Designing a minibinder for a Bacteroidota anti-sigma factor antagonist

The target is an anti-sigma factor antagonist from a Bacteroidota bacterium.

Target sequence: MTQHVKIHHLSPYSILSFEGIKNLDANSALRVKAEIKGLLSDKVKNVIVDLHNIQFIDSTGFGALISVLKTIKSRDGKMILSGVSDEVRELMDLMQLLSVFDLSSSLNEAESQLKP

Starting binder sequence: RREELKEVFREVLSGVSTEELLDRLENGDPGASYEDAIPEFQRPIREIERIVADDDDDDDDDDAERLRRLAAVMRDTLIMIGAAAAAEEEENN

Predicted starting complex, target first:
């Protein structure tokens, strides 16, 4: 079974990244959501979701991201999105999600916000 | 036409609180259909489809492809949110 979500632990944060897919949509989002759930052990509190390989997200894909956000918030953690394309950012704006997610201009900037 | 699509979508979402929107997106049924959505959401879906169908631009144009993709996301979002609203009404009755 091919996994599309990877996690890299860098205490005190983790990075979720995507391989082998370009879209978070109805075809992939439920599998991605399940993969992320399996990777977010109780010890993961602060997370960067690196979307640099993702070119497109639909409503199902945003639903998966909202589930991750709620999990991290329930742990009093912080979630930052990096690598958000202009098209994805436009969709987030239309869906009133720009105020919901913390976006960073780069992975390095996101890491800087989470390092002590 | 892009701005026309955005205005239709934004107007519909102005009637939905952020909390309701997040819950419906997280818990919505991706298999929901147009017929499952309450009528408040069905009308904007038809308007979105009309706007895209009226586009005389060349289908090979990247802008036309992006417009159709945007409209598809808007349509699917309204279906999912509208179907979730219908389920909430059943639960409260």
């Amino acid at each position: 079974m091919t996994q599309h979500v990877k996690i890299h632990h860098l205490s005190p944060y983790s990075i979720l990244s995507f391989e082998g897919i370009k879209n978070l949509d109805a075809n992939s989002a439920l599998r991605v959501k399940a993969e992320i759930k399996g990777l977010l052990s109780d010890k993961v509190k602060n997370v960067i979701v690196d979307l640099h390989n993702i070119q497109f997200i639909d409503s199902t894909g945003f639903g998966a991201l909202i589930s991750v956000l709620k999990t991290i918030k329930s742990r009093d953690g912080k979630m930052i999105l990096s690598g958000v394309s202009d098209e994805v950012r436009e969709l987030m704006d239309l869906m009133q999600l720009l105020s919901v997610f913390d976006l960073s201009s780069s992975l390095n900037e996101a890491e800087s916000q989470l390092k002590p | 036409r892009r701005e026309e699509l955005k205005e239709v979508f934004r107007e519909v979402l102005s009637g939905v609180s952020t909390e309701e929107l997040l819950d419906r997106l997280e818990n919505g049924d991706p298999g929901a259909s147009y017929e499952d959505a309450i009528p408040e959401f069905q009308r904007p879906i038809r308007e979105i489809e009309r706007i895209v169908a009226d586009d005389d631009d060349d289908d090979d144009d990247d802008d036309a492809e992006r417009l159709r993709r945007l409209a598809a996301v808007m349509r699917d979002t309204l279906i999912m949110i509208g179907a979730a609203a219908a389920a909430e009404e059943e639960e409260n009755n």

Nothing here is measured: every structure and every effect on binding is a computed prediction.

Variant 1. We begin with R10E in the binder's first helix, where R10 only grazes target L94. Predicted affinity stays about where it was, so the starting design remains the running best. E10 brushes target Q96, while binder K6 trades its salt bridge with target E90 for one with D93. Position 10 probably lies too near the edge for its charge to matter much.

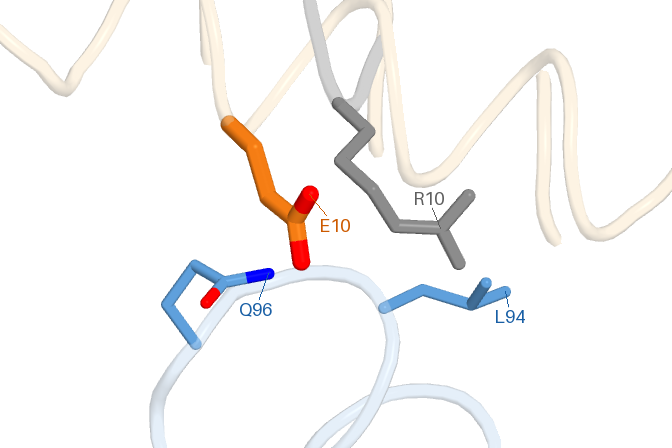
R10E near target L94 and Q96, with the old side chain in gray, the new one in orange and target residues in blue. Dashes in these pictures mark polar contacts in a single prediction; the text follows the consensus of the predictions, so the two can differ.

Variant 2. Next is E26W, in helix 2. Binder E26 lies against target S67 and K70, hydrogen bonding to the serine and forming a salt bridge with the lysine. In this model, the substitution appears to leave the binder far worse at binding, and we drop it. No reliable bound arrangement emerges, so the explanation is tentative: tryptophan cannot pair with the lysine's charge and may be too bulky.

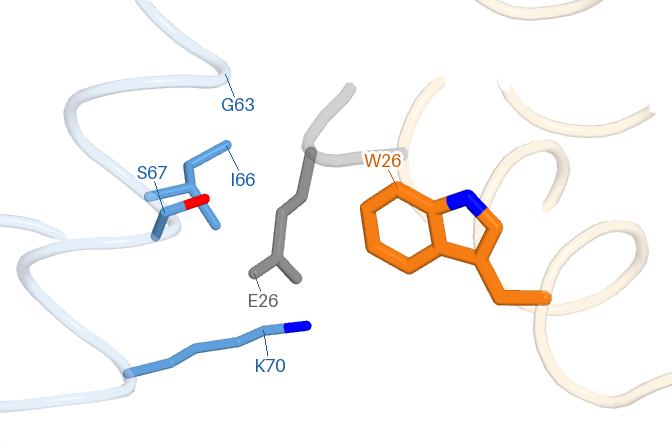
E26W laid onto the earlier design's pose, near target G63, I66, S67 and K70.

Variant 3. Back in helix 1, binder L13 rests against target M95. If L13E is introduced, the predicted verdict is severe impairment, so leucine stays. Again, the binder's placement is too uncertain to give us contacts. Plausibly, a carboxylate pays heavily for shedding water beside a nonpolar methionine.

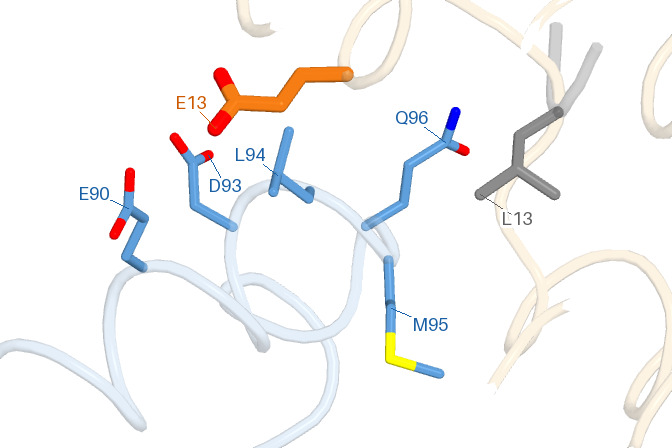
L13E laid onto the earlier design's pose, near target L94, M95 and Q96.

Variant 4. Now take L70H in helix 4, where binder L70 makes only glancing contact with target L91 and L94. The predicted verdict is favorable, and this becomes the running best. H70 sits against target E87, E90, L91 and L94 and hydrogen bonds to the E87 backbone. Binder K6 also switches from target E90 to D93. Histidine likely suits this boundary between acidic and oily surface, offering both a flat ring and a polar nitrogen.

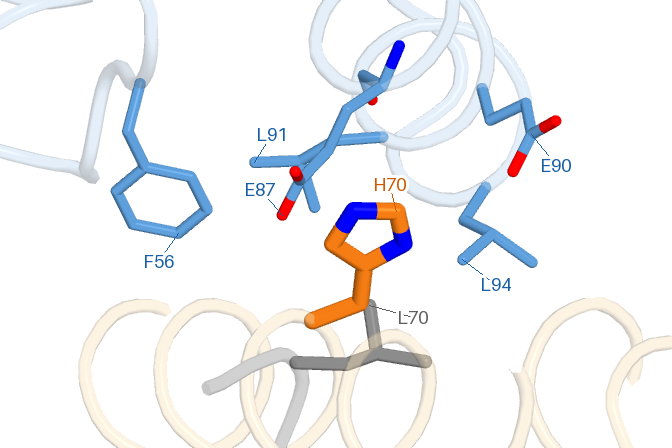
L70H among target F56, E87, E90, L91 and L94.

Variant 5. We turn to R66K, also in helix 4. Binder R66 leans on target E87 and forms a salt bridge with E90. Predicted affinity is essentially retained, and the running best stands. Lysine keeps both interactions, which probably explains the tie, although binder H70 loses its backbone hydrogen bond and its contact with target E90.

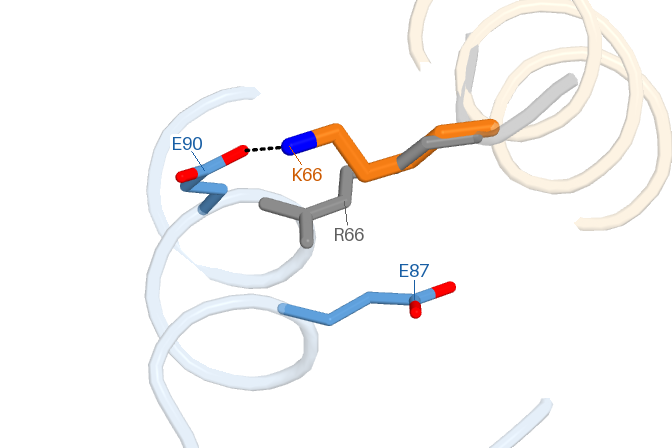
R66K beside target E87 and E90.

Variant 6. Here K6F and R10M come together in helix 1. Binder K6 pairs with target D93 and contacts L94, while R10 skims Q96. The model suggests that the pair leaves the binder worse at binding, and neither is kept. F6 still meets L94 and M10 settles against Q96, but the D93 salt bridge is gone, as is binder H70's backbone hydrogen bond. Losing positive charge beside an acidic patch is a plausible cause, though we cannot separate the substitutions.

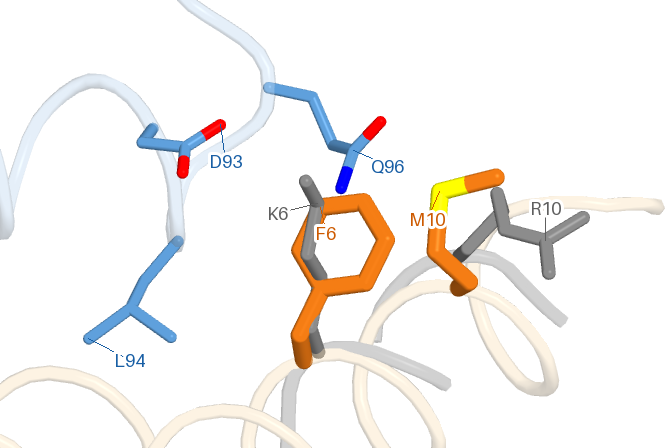
K6F and R10M near target D93, L94 and Q96.

Variant 7. This one combines H70V and M74F in helix 4. Binder H70 spans target E87, E90, L91 and L94 and bonds to the E87 backbone, while M74 touches L94. With both introduced, we expect a large impairment, and the running best holds. V70 reaches only L91, while F74 contacts L94 and M95. The loss of histidine's interactions, crowding by phenylalanine, or both could be responsible.

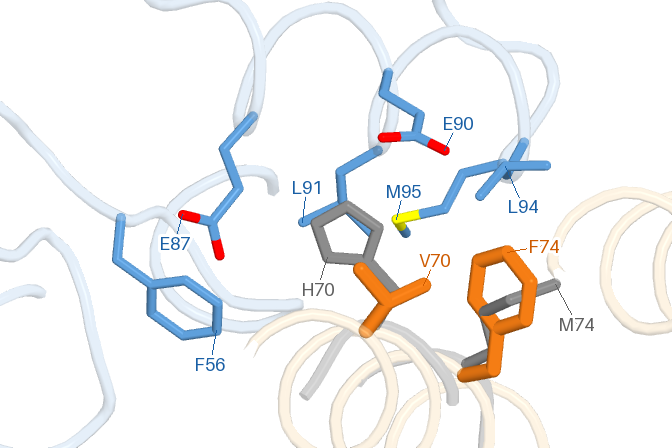
H70V and M74F near target E87, E90, L91, L94 and M95.

Variant 8. Consider R24A with R66V. Binder R24, in helix 2, has no lasting target contact, while R66 meets target E87 and pairs with E90. The predicted verdict is neutral, and neither is carried forward. A24 likewise stays clear of the target, and V66 keeps the E87 contact without the salt bridge. Binder L25 gains contacts with target S59, M95 and L97, so either that bridge is dispensable or other changes offset its loss.

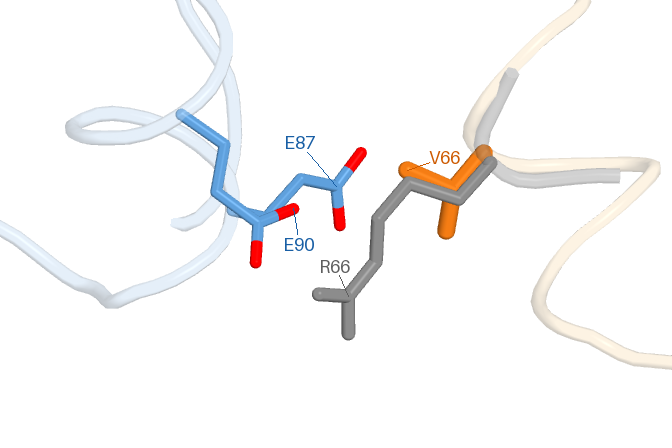
R66V beside target E87 and E90.

Variant 9. Now we have K6R, replacing the binder lysine that pairs with target D93 and touches L94. Modelled affinity holds roughly level, leaving the running best unchanged. Arginine makes the same contacts, presumably because it also offers a long nonpolar stem with a positive tip.

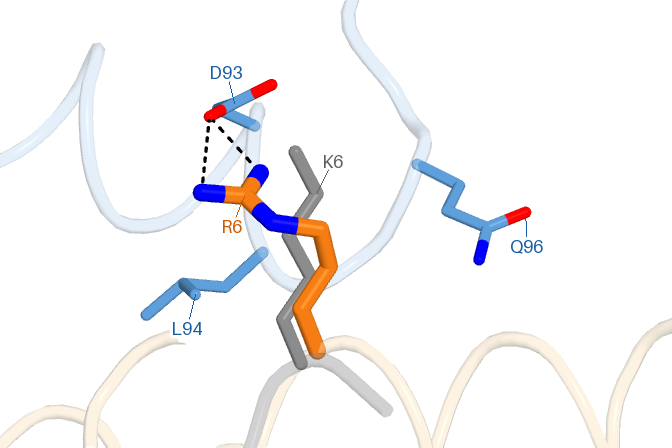
K6R near target D93, L94 and Q96.

Variant 10. We move to L21Y in helix 2, where binder L21 has no consistent contact with the target. In this model, the substitution appears to make the binder better at binding, and it joins H70 in the running best. Y21 hydrogen bonds to the backbone of target M95 and lies against L97, and binder L25 picks up target S59 and L97. Tyrosine's extra reach and hydroxyl probably let an idle position engage this stretch of the target.

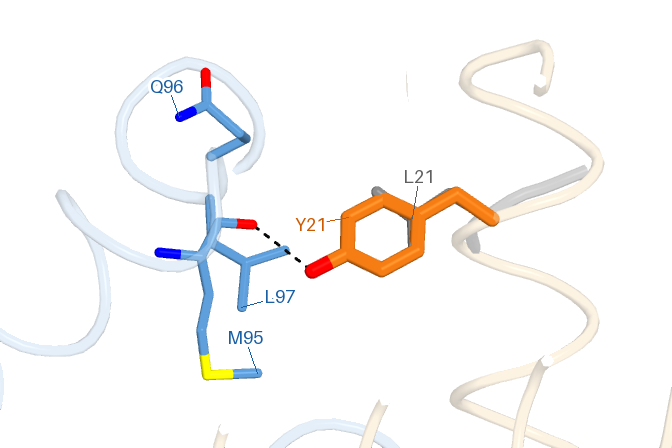
L21Y near target M95, Q96 and L97.

Variant 11. Next come R2L in helix 1 and M74W in helix 4. Both original binder residues touch target L94, and R2 also forms a salt bridge with D93. If the two are introduced, the forecast is major impairment, so both are discarded. L2 hardly reaches L94 and loses the bridge. W74 still meets L94, but binder R10, Y21 and L25 lose contact with target Q96, L97 and S59, respectively. Tryptophan may be wedging the surfaces apart, though the lost charge could matter as well.

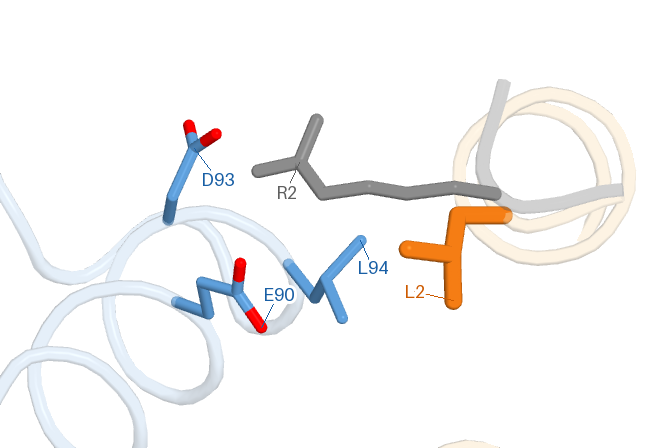
R2L near target E90, D93 and L94.

Variant 12. Here R66K is paired with M74L. Binder R66 contacts target E87 and E90, forming a salt bridge with the latter, and M74 rests on L94. The computed verdict is neutral, and we keep the running best. K66 preserves the bridge, L74 touches L94 and M95, and binder H70's hydrogen bond shifts from the backbone of target E87 to its side chain. Leucine, close to methionine in size, seems to be accommodated at position 74.

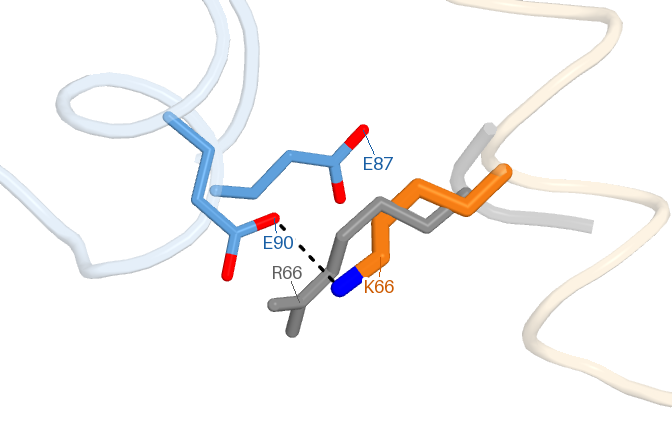
R66K beside target E87 and E90.

Variant 13. Further along helix 4 we try T77F, where binder T77 nestles against target S59 and M95. Predicted affinity falls far below the running best, so threonine stays. F77 touches the same residues, and binder V73 even gains target S59, so the contacts alone do not explain the drop. The ring may simply be too large for this spot.

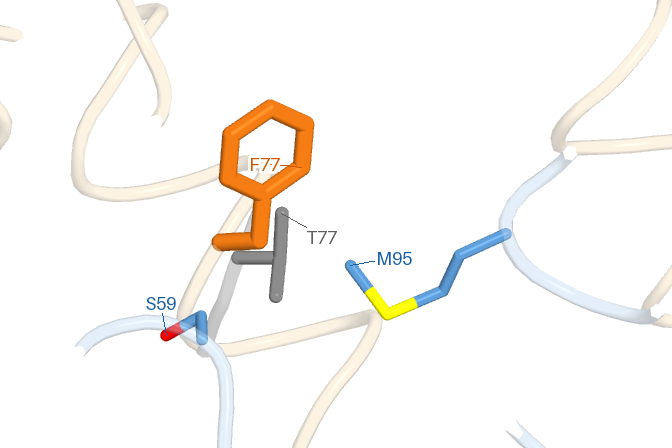
T77F beside target S59 and M95.

Variant 14. We revisit K6R, now with Y21 present. Binder K6 still pairs with target D93 and lies against L94. The model finds the binder no better or worse at binding, and the running best stands. R6 reproduces both interactions, again suggesting that either basic residue serves.

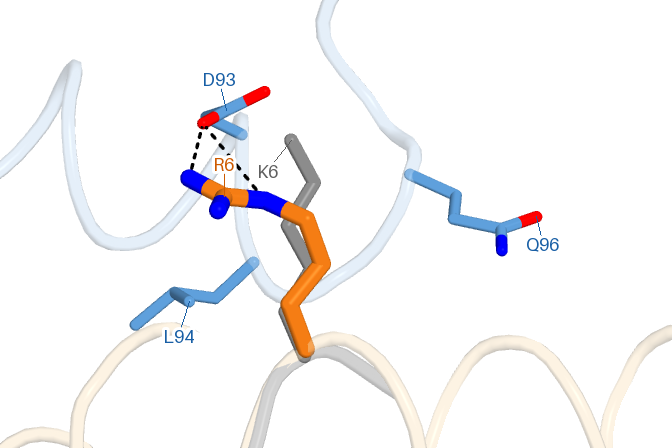
K6R near target D93, L94 and Q96.

Variant 15. Now R66K is tested alone in the Y21 background, where binder R66 touches target E87 and E90 and pairs with the latter. If lysine goes in, we expect no real change in binding, and it is not adopted. K66 keeps the E87 contact and the salt bridge, so its reduced contact with E90 apparently costs little.

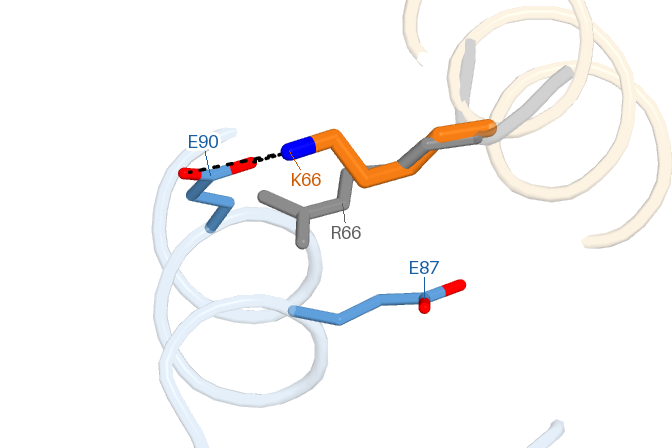
R66K beside target E87 and E90.

Variant 16. This time K6R comes with I38H. Binder K6 engages target D93 and L94, while I38 sits in a binder loop with no persistent target contact. The predicted verdict is favorable, and both substitutions enter the running best. R6 keeps lysine's partners, and H38 makes no lasting contact either. Because K6R alone was neutral in this background, the gain presumably involves I38H, alone or in combination, but the contacts do not tell us how.

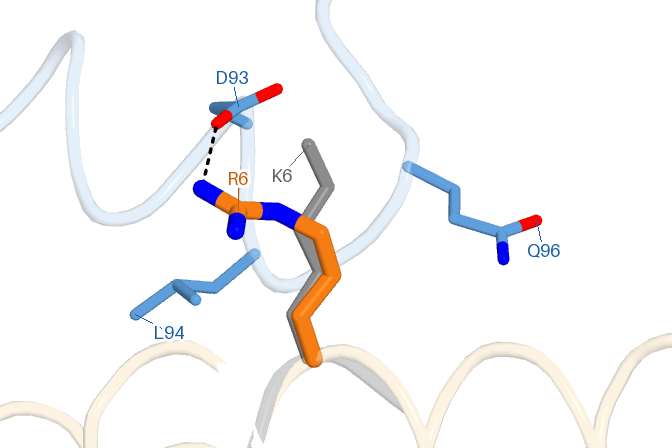
K6R near target D93, L94 and Q96.

Variant 17. We apply R66K to this running best, in which binder R66 lies against target E87 and pairs with E90. Predicted affinity is about the same, so arginine remains. Lysine makes the same interactions, and the two appear interchangeable here.

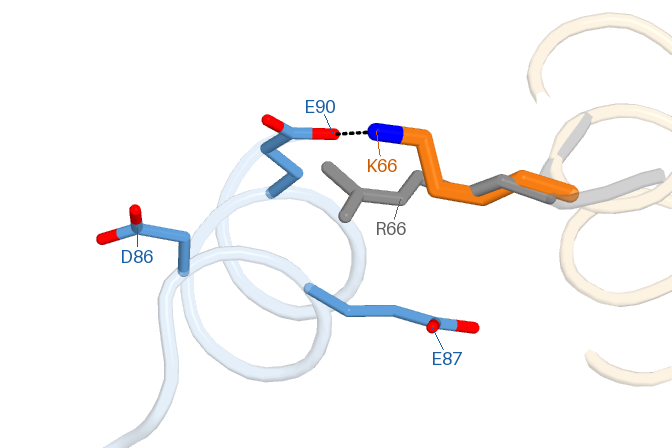
R66K near target D86, E87 and E90.

The best design overall is variant 16, carrying K6R, L21Y, I38H and L70H. It is predicted to bind far better than the starting design, with a confidently modelled interface.

Final binder sequence: RREELREVFREVLSGVSTEEYLDRLENGDPGASYEDAHPEFQRPIREIERIVADDDDDDDDDDAERLRRHAAVMRDTLIMIGAAAAAEEEENN

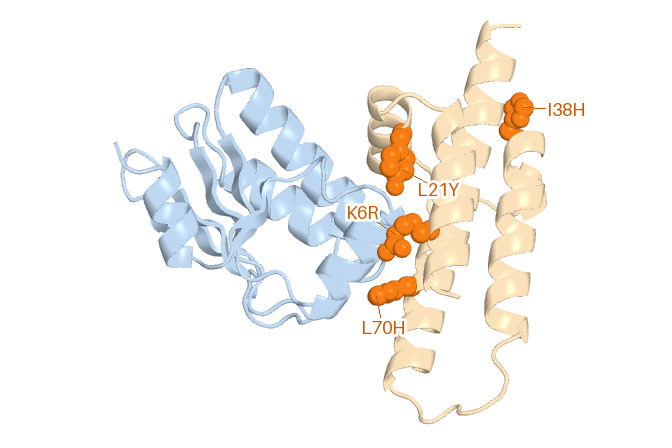
The final complex, with the target in pale blue, the binder in pale orange and side chains that differ from the start as orange spheres.

So what does this target want? The predictions favor nonpolar cover for its hydrophobic surface. Binder F9, V73, M74 and T77 lie over target F56, L91, L94 and M95, while binder L22 and L25 cover target I66, L97 and V100. They also favor ring side chains that can hydrogen bond to the target's backbone: histidine at binder position 70, reaching E87, and tyrosine at 21, reaching M95.

Around this core, the predictions favor complementary charges. Binder D23 and E26 pair with target K70, and binder R2, R6, R66 and R69 face target E87, E90 and D93. Lysine and arginine serve about equally at 6 and 66, and the charge at 66 may be optional. Histidine at 38 accompanies a predicted gain that remains unexplained.

The predictions argue against glutamate at binder position 13, tryptophan at 26 and phenylalanine at 77. Large aromatics at 74, valine at 70 and nonpolar replacements at 2 and 6 also warrant caution, although each was tested only alongside another substitution.